The target is a DUF2283 domain-containing protein from a marine sediment metagenome, possibly just one domain of it. The binder is an antibody Fv.

Target sequence: MIKHVEYDRKANAIYIYFSDKAVAHTKKLDDMRYIDYDSEDAIVGVELLRVNDAVITDNLPNRAEIERALANKGIRAYA

Starting design: VH: EVQLVESGGGLVQPGGSLRLSCATSGYIDRLLLTHWVRQAPGKGLEWVASINELDDTTNYNQRFKGRFTISLDKSKRTAYLQMNSLRAEDTAVYYCASLGNIRDEYWGQGTLVTVSS VL: DIQMTQSPSSLSASVGDRVTITCRASQSLDNYPFISLHWYQQKPGKAPKVLISYVSYLKSGVPSRFSGSGSGTDFTLTISSLQPEDFATYYCQHSGKYPDTFGQGTKVEIK

The site is mostly a face of beta strands, carrying Glu6, Tyr15, Tyr17, Tyr34 and Glu47, bordered by the Arg9 to Ala11 loop. Binder residues are marked HC (heavy chain) or LC (light chain) and numbered sequentially, not by an antibody scheme; unmarked residues are the target's. All structures and changes in binding here are predictions, not measurements.

Q: The first candidate changes HC Asn52 to Ser, HC Arg103 to Glu, LC Gly96 to Tyr and LC Lys97 to Trp. HC Asn52 hydrogen-bonds to the Lys10 backbone, HC Arg103 to Tyr15 and the Ser19 and Lys21 backbones, and both LC residues graze Lys10. What happens?

A: The set is computed to be strongly unfavorable, and no reliable complex emerges. Glutamate cannot donate arginine's hydrogen bonds, one possible cause among several.

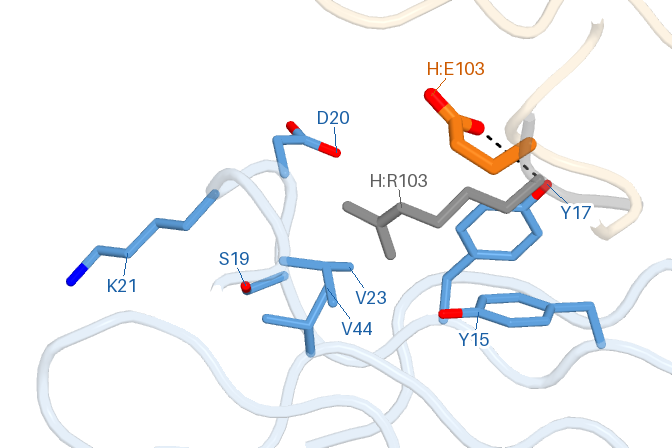
HC Arg103 to Glu near Tyr15, Tyr17, Ser19 and Lys21, with the old side chain gray, the new orange and target residues blue. The close-ups each come from a single predicted structure, whose polar contacts are dashed; the description keeps to bonds found in a majority of the models.

Q: LC Tyr54 rests on Glu6 and hydrogen-bonds to the Tyr7 backbone, while LC Tyr98 lies against Lys10. How do LC Tyr54 to Lys and LC Tyr98 to Phe fare?

A: They are inferior by the score. Both retain their packing, but the Tyr7 bond disappears, which may be the cost.

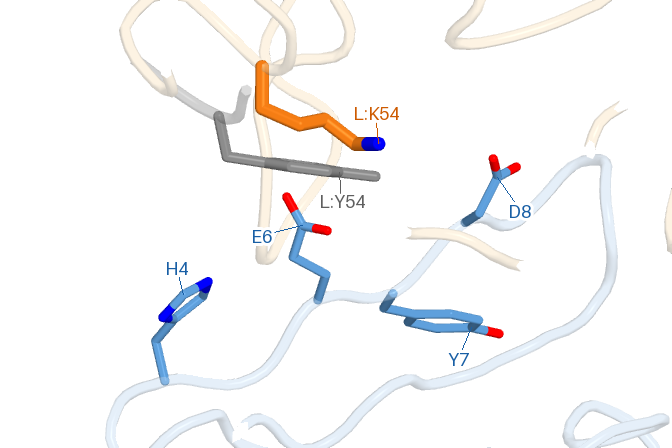
LC Tyr54 to Lys beside Glu6 and Tyr7.

Q: What about HC Leu54 to Val, at the fringe near Ala11, Leu49 and Arg50, with LC Tyr57 to His, against His4 and Tyr17?

A: The score is about level, so the starting sequence remains the working design. The valine meets Arg50. The histidine keeps the ring contacts and bonds to Asp20, perhaps offsetting a lost bond between LC Lys59 and Tyr17.

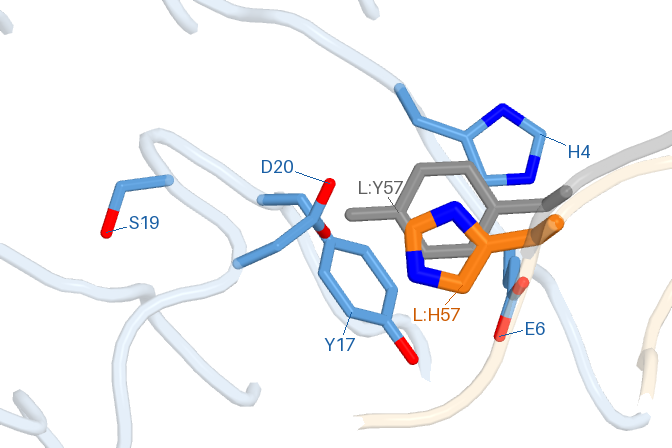
LC Tyr57 to His among His4, Tyr17 and Asp20.

Q: HC Ile102 nestles among Glu6, Asp8, Ala13, Ile14 and Tyr15, its backbone bonded to Glu47. Does HC Ile102 to Leu matter?

A: It is computed to be neutral and is not kept. Leucine makes the same contacts, suggesting that either shape fits.

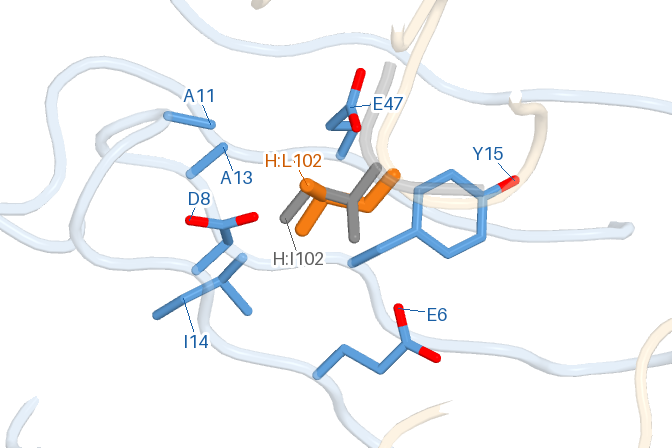
HC Ile102 to Leu by Ala13, Ile14 and Tyr15.

Q: Consider HC Arg30 to Leu, HC Arg103 to Lys, LC Ser53 to Leu and LC Lys59 to Ser. The original residues hydrogen-bond to partners including Tyr34, Tyr15, Glu6 and Tyr17, respectively. What follows?

A: The candidate is far inferior by the score. All those bonds vanish, though both HC replacements still pack against the target. Lysine preserves the charge at HC 103 without the bonds, so lost polar pairing is a plausible explanation.

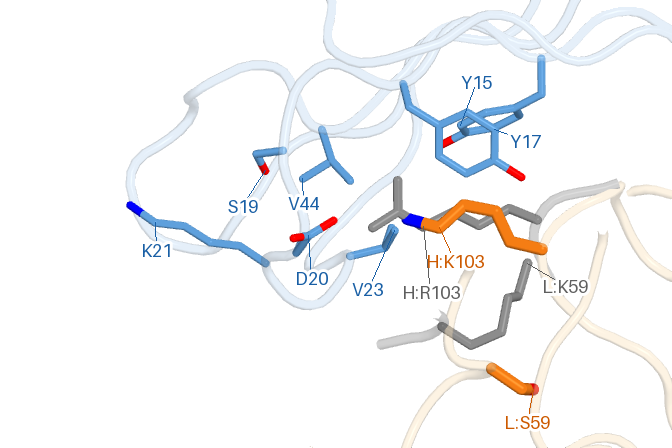
HC Arg103 to Lys and LC Lys59 to Ser around Tyr15 and Tyr17.

Q: HC Leu33 covers Lys10 and Ala11. What if HC Leu33 to Ile joins HC Ile102 to Val by Ile14, LC Tyr54 to Ile by Tyr7, and LC Lys97 to Trp near Lys10?

A: Together they are computed to be unfavorable. The shorter valine loses Ile14 and the backbone bond to Glu47, and the Tyr7 bond goes too. Either loss could contribute.

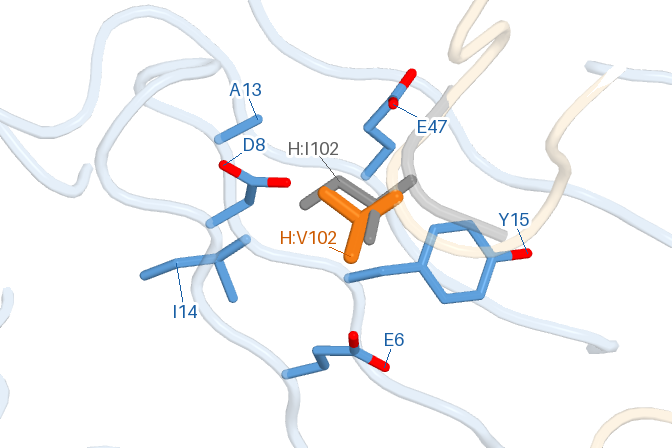
HC Ile102 to Val near Ile14, Tyr15 and Glu47.

Q: How does HC Leu33 to Lys do alone, replacing the side chain that covers Lys10 and Ala11?

A: By the score, it is inferior. Lysine forms a salt bridge with Asp8 but abandons the packing. An exposed ion pair apparently does not repay that nonpolar contact.

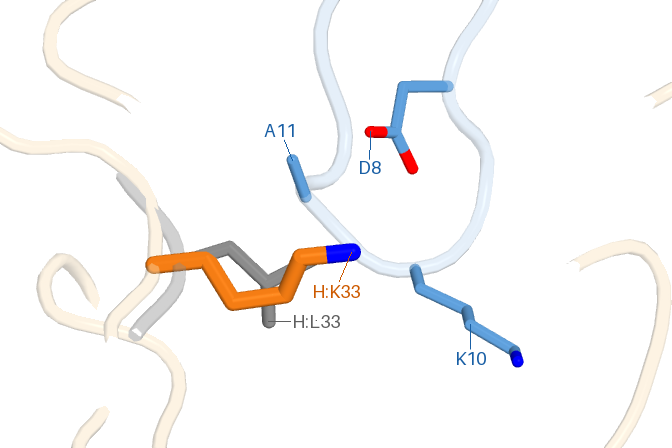
HC Leu33 to Lys with Asp8, Lys10 and Ala11.

Q: HC Leu32 touches Ala11 and Leu49, HC Leu33 and LC Tyr98 touch Lys10, and LC Tyr54 bonds to Tyr7. What comes of HC Leu32 to Met, HC Leu33 to Met, LC Tyr54 to Arg and LC Tyr98 to Gln?

A: This is computed to be highly unfavorable. The binder cannot be placed with confidence, so contacts offer no explanation.

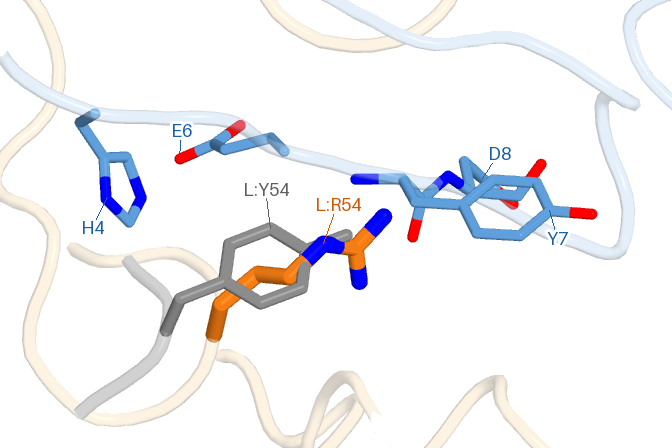
LC Tyr54 to Arg near Glu6, Tyr7 and Asp8.

Q: Suppose HC Leu33 to Lys, over Lys10 and Ala11, accompanies LC Ser95 to Asp, whose backbone bonds to Lys10. What results?

A: The pair is inferior to the working design by the score. The Asp8 salt bridge again replaces packing, and the aspartate keeps the backbone bond without pairing its charge with Lys10.

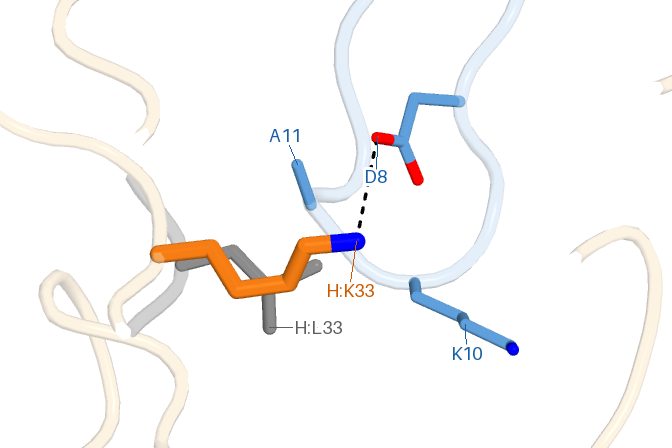
HC Leu33 to Lys beside Asp8, Lys10 and Ala11.

Q: LC Pro99 has no lasting contact with the target. What does LC Pro99 to Thr do?

A: It is computed to be favorable and enters the working design. The threonine's backbone bonds to Lys10, and HC Asn52 gains a bond to the Ala11 backbone, although LC Ser95 loses its Lys10 bond. Removing proline's rigid ring may let the loop settle around Lys10.

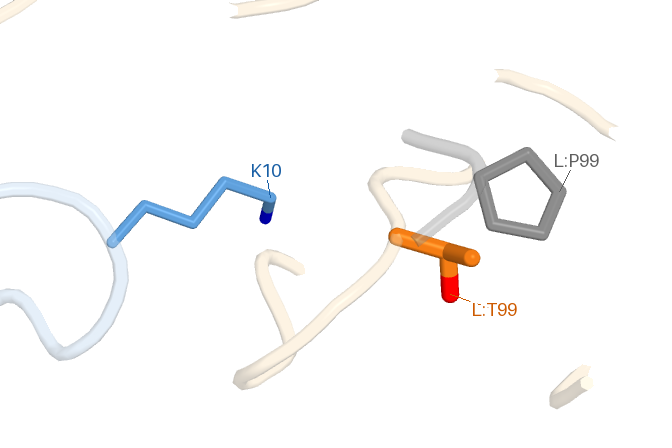
LC Pro99 to Thr next to Lys10.

Q: Now HC Asn101 touches Glu47, HC Ile102 sits by Tyr15, LC Pro33 meets Lys73 and LC Lys97 meets Arg9. How about HC Asn101 to Ser, HC Ile102 to Leu, LC Pro33 to Ile and LC Lys97 to Tyr?

A: The combination is superior by the score, and all four carry forward. Contacts change little, though the serine has less hold on Glu47 and LC Ser95 bonds to Lys10. Removing a positive charge beside Arg9 might help, but no edit can claim the credit.

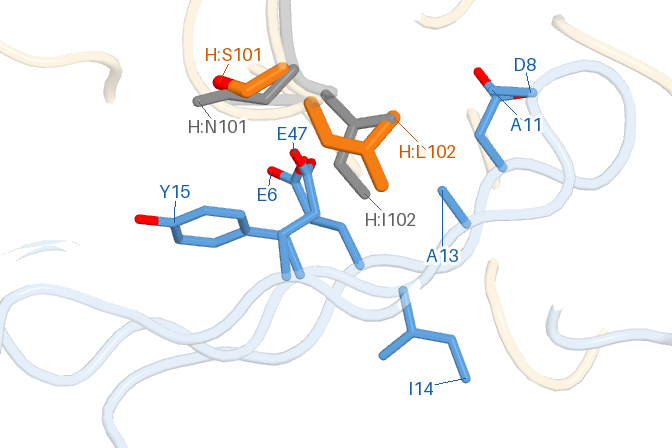
HC Ile102 to Leu and HC Asn101 to Ser near Tyr15 and Glu47.

Q: Take HC Leu33 to Tyr and HC Asn52 to Arg, both at Lys10 and Ala11, with LC Tyr57 to His at His4, Tyr17 and Asp20, and LC Tyr97 to Trp at Arg9. What is predicted?

A: The candidate is computed to be very unfavorable. The Ala11 and Asp20 bonds go, the histidine bonds to Glu6, and HC Leu32 and HC Leu54 leave Leu49. Bulkier residues may crowd the Lys10 loop.

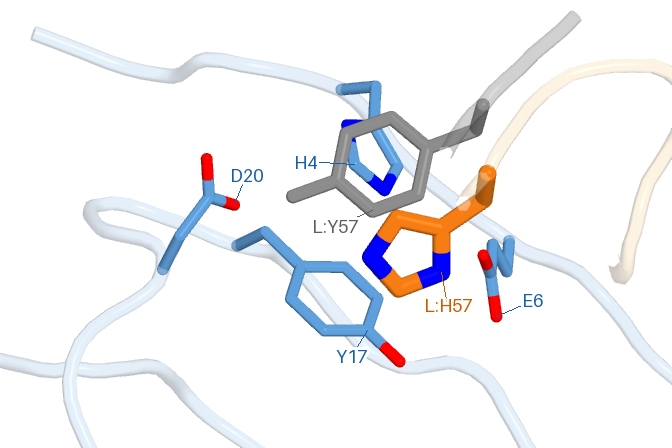
LC Tyr57 to His with His4, Glu6, Tyr17 and Asp20.

Q: HC Asp29 currently hydrogen-bonds to Thr26. What is the effect of HC Asp29 to Glu?

A: The score hardly moves, and aspartate stays. Glutamate simply leans on Thr26, suggesting this bond matters little.

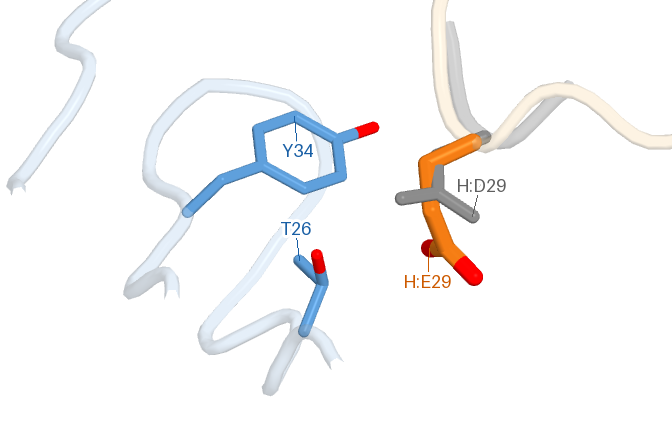
HC Asp29 to Glu near Thr26 and Tyr34.

Q: HC Gly100 only brushes Glu47, and LC Ser56 has no regular partner. What of HC Gly100 to Met with LC Ser56 to Asp?

A: The pair is computed to be favorable, and both join the working design. Neither gains a contact, so the interface does not explain the result.

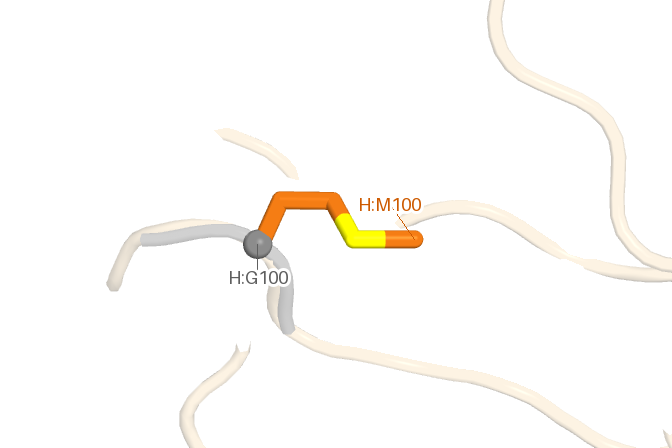
HC Gly100 to Met, with no target residue close enough to draw.

Q: HC Asn52 bonds to the Lys10 and Ala11 backbones, and LC Tyr97 now bonds to Arg9. How do HC Asn52 to Ser and LC Tyr97 to Leu compare?

A: They roughly tie by the score and are left out. Those bonds disappear, so they seem dispensable, while the leucine still packs against Arg9.

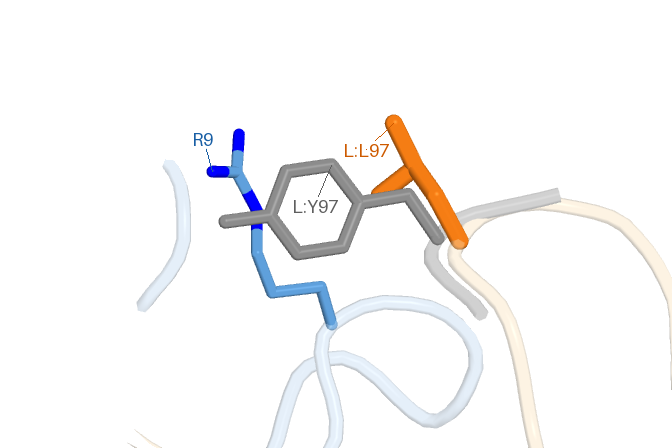
LC Tyr97 to Leu beside Arg9.

Q: HC Arg30 now lies on Tyr34 and forms salt bridges with Asp36 and Glu47, while HC Asp55 skims Asn12. What happens with HC Arg30 to Val and HC Asp55 to Tyr?

A: The result is much inferior by the score. The tyrosine bonds to Asn12 and touches Arg50, but the valine merely grazes Leu49. Leaving the acidic patch without its arginine probably outweighs those gains.

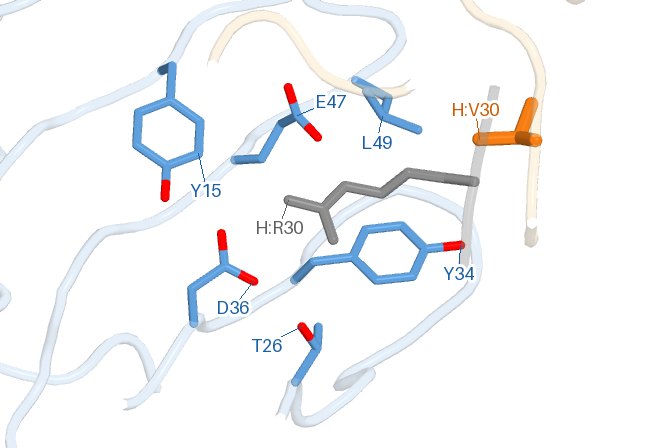
HC Arg30 to Val near Tyr34, Asp36, Glu47 and Leu49.

Q: HC Ser101 now bonds to Glu47, LC Ile33 touches Lys73, LC Tyr97 holds Arg9 and LC Tyr98 skirts Lys10. What about HC Ser101 to Lys, LC Ile33 to Glu, LC Tyr97 to Glu and LC Tyr98 to Trp?

A: These edits are computed to be unfavorable. The lysine moves to Asp36, and the hydrogen bonds these positions made to Glu47 and Arg9 go. Each new charge touches an opposite one without forming a salt bridge, so it may bring little in return.

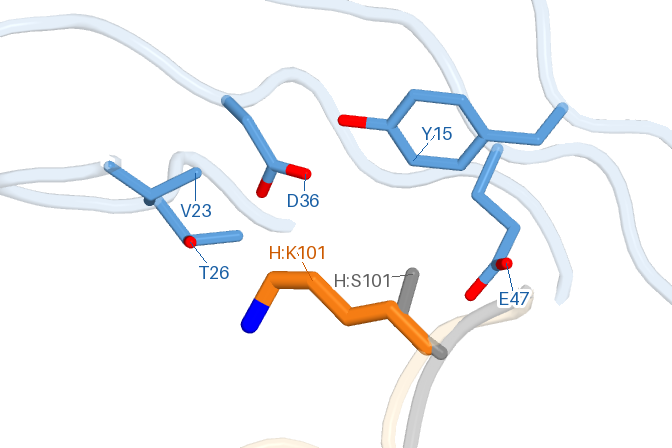
HC Ser101 to Lys near Asp36 and Glu47.

Q: How does the design respond to HC Asn52 to Phe, at Lys10 and Ala11, plus HC Arg103 to Pro, where arginine bonds to Tyr15 and Lys21 and packs against Tyr17 and Val23?

A: By the score it is greatly inferior, and the binder shifts position. Both sites keep some packing but lose their hydrogen bonds. Every candidate replacing HC Arg103 fares badly, suggesting an anchor, though it is never changed alone.

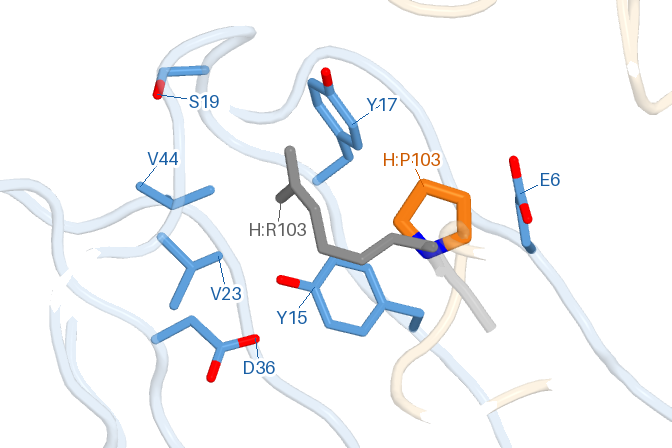
HC Arg103 to Pro by Tyr15, Tyr17 and Val23.

The best design, far superior to the start by the score, carries HC Gly100 to Met, HC Asn101 to Ser, HC Ile102 to Leu, LC Pro33 to Ile, LC Ser56 to Asp, LC Lys97 to Tyr and LC Pro99 to Thr.

Final design: VH: EVQLVESGGGLVQPGGSLRLSCATSGYIDRLLLTHWVRQAPGKGLEWVASINELDDTTNYNQRFKGRFTISLDKSKRTAYLQMNSLRAEDTAVYYCASLMSLRDEYWGQGTLVTVSS VL: DIQMTQSPSSLSASVGDRVTITCRASQSLDNYIFISLHWYQQKPGKAPKVLISYVDYLKSGVPSRFSGSGSGTDFTLTISSLQPEDFATYYCQHSGYYTDTFGQGTKVEIK

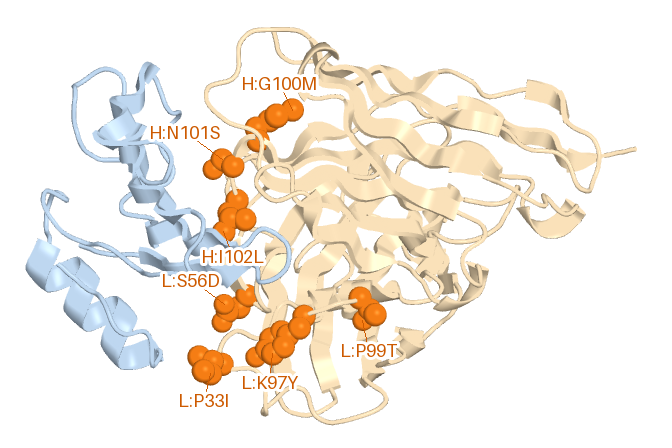
The final complex, target pale blue and binder pale orange, with changed side chains as orange spheres.

The predictions favor leucine or isoleucine at HC 102 against Ala13, Ile14 and Tyr15, and nonpolar packing from HC 33 on Lys10 and Ala11. Around Lys10 they favor threonine over proline at LC 99, alongside the LC Asp100 salt bridge. Evidence from combined edits supports arginine at HC 103 by Tyr15 and Tyr17, arginine at HC 30 facing Asp36 and Glu47, and tyrosine at LC 54 reaching the Tyr7 backbone. They weigh against trading these contacts away, crowding the Lys10 loop, or adding a charge merely because its opposite lies nearby.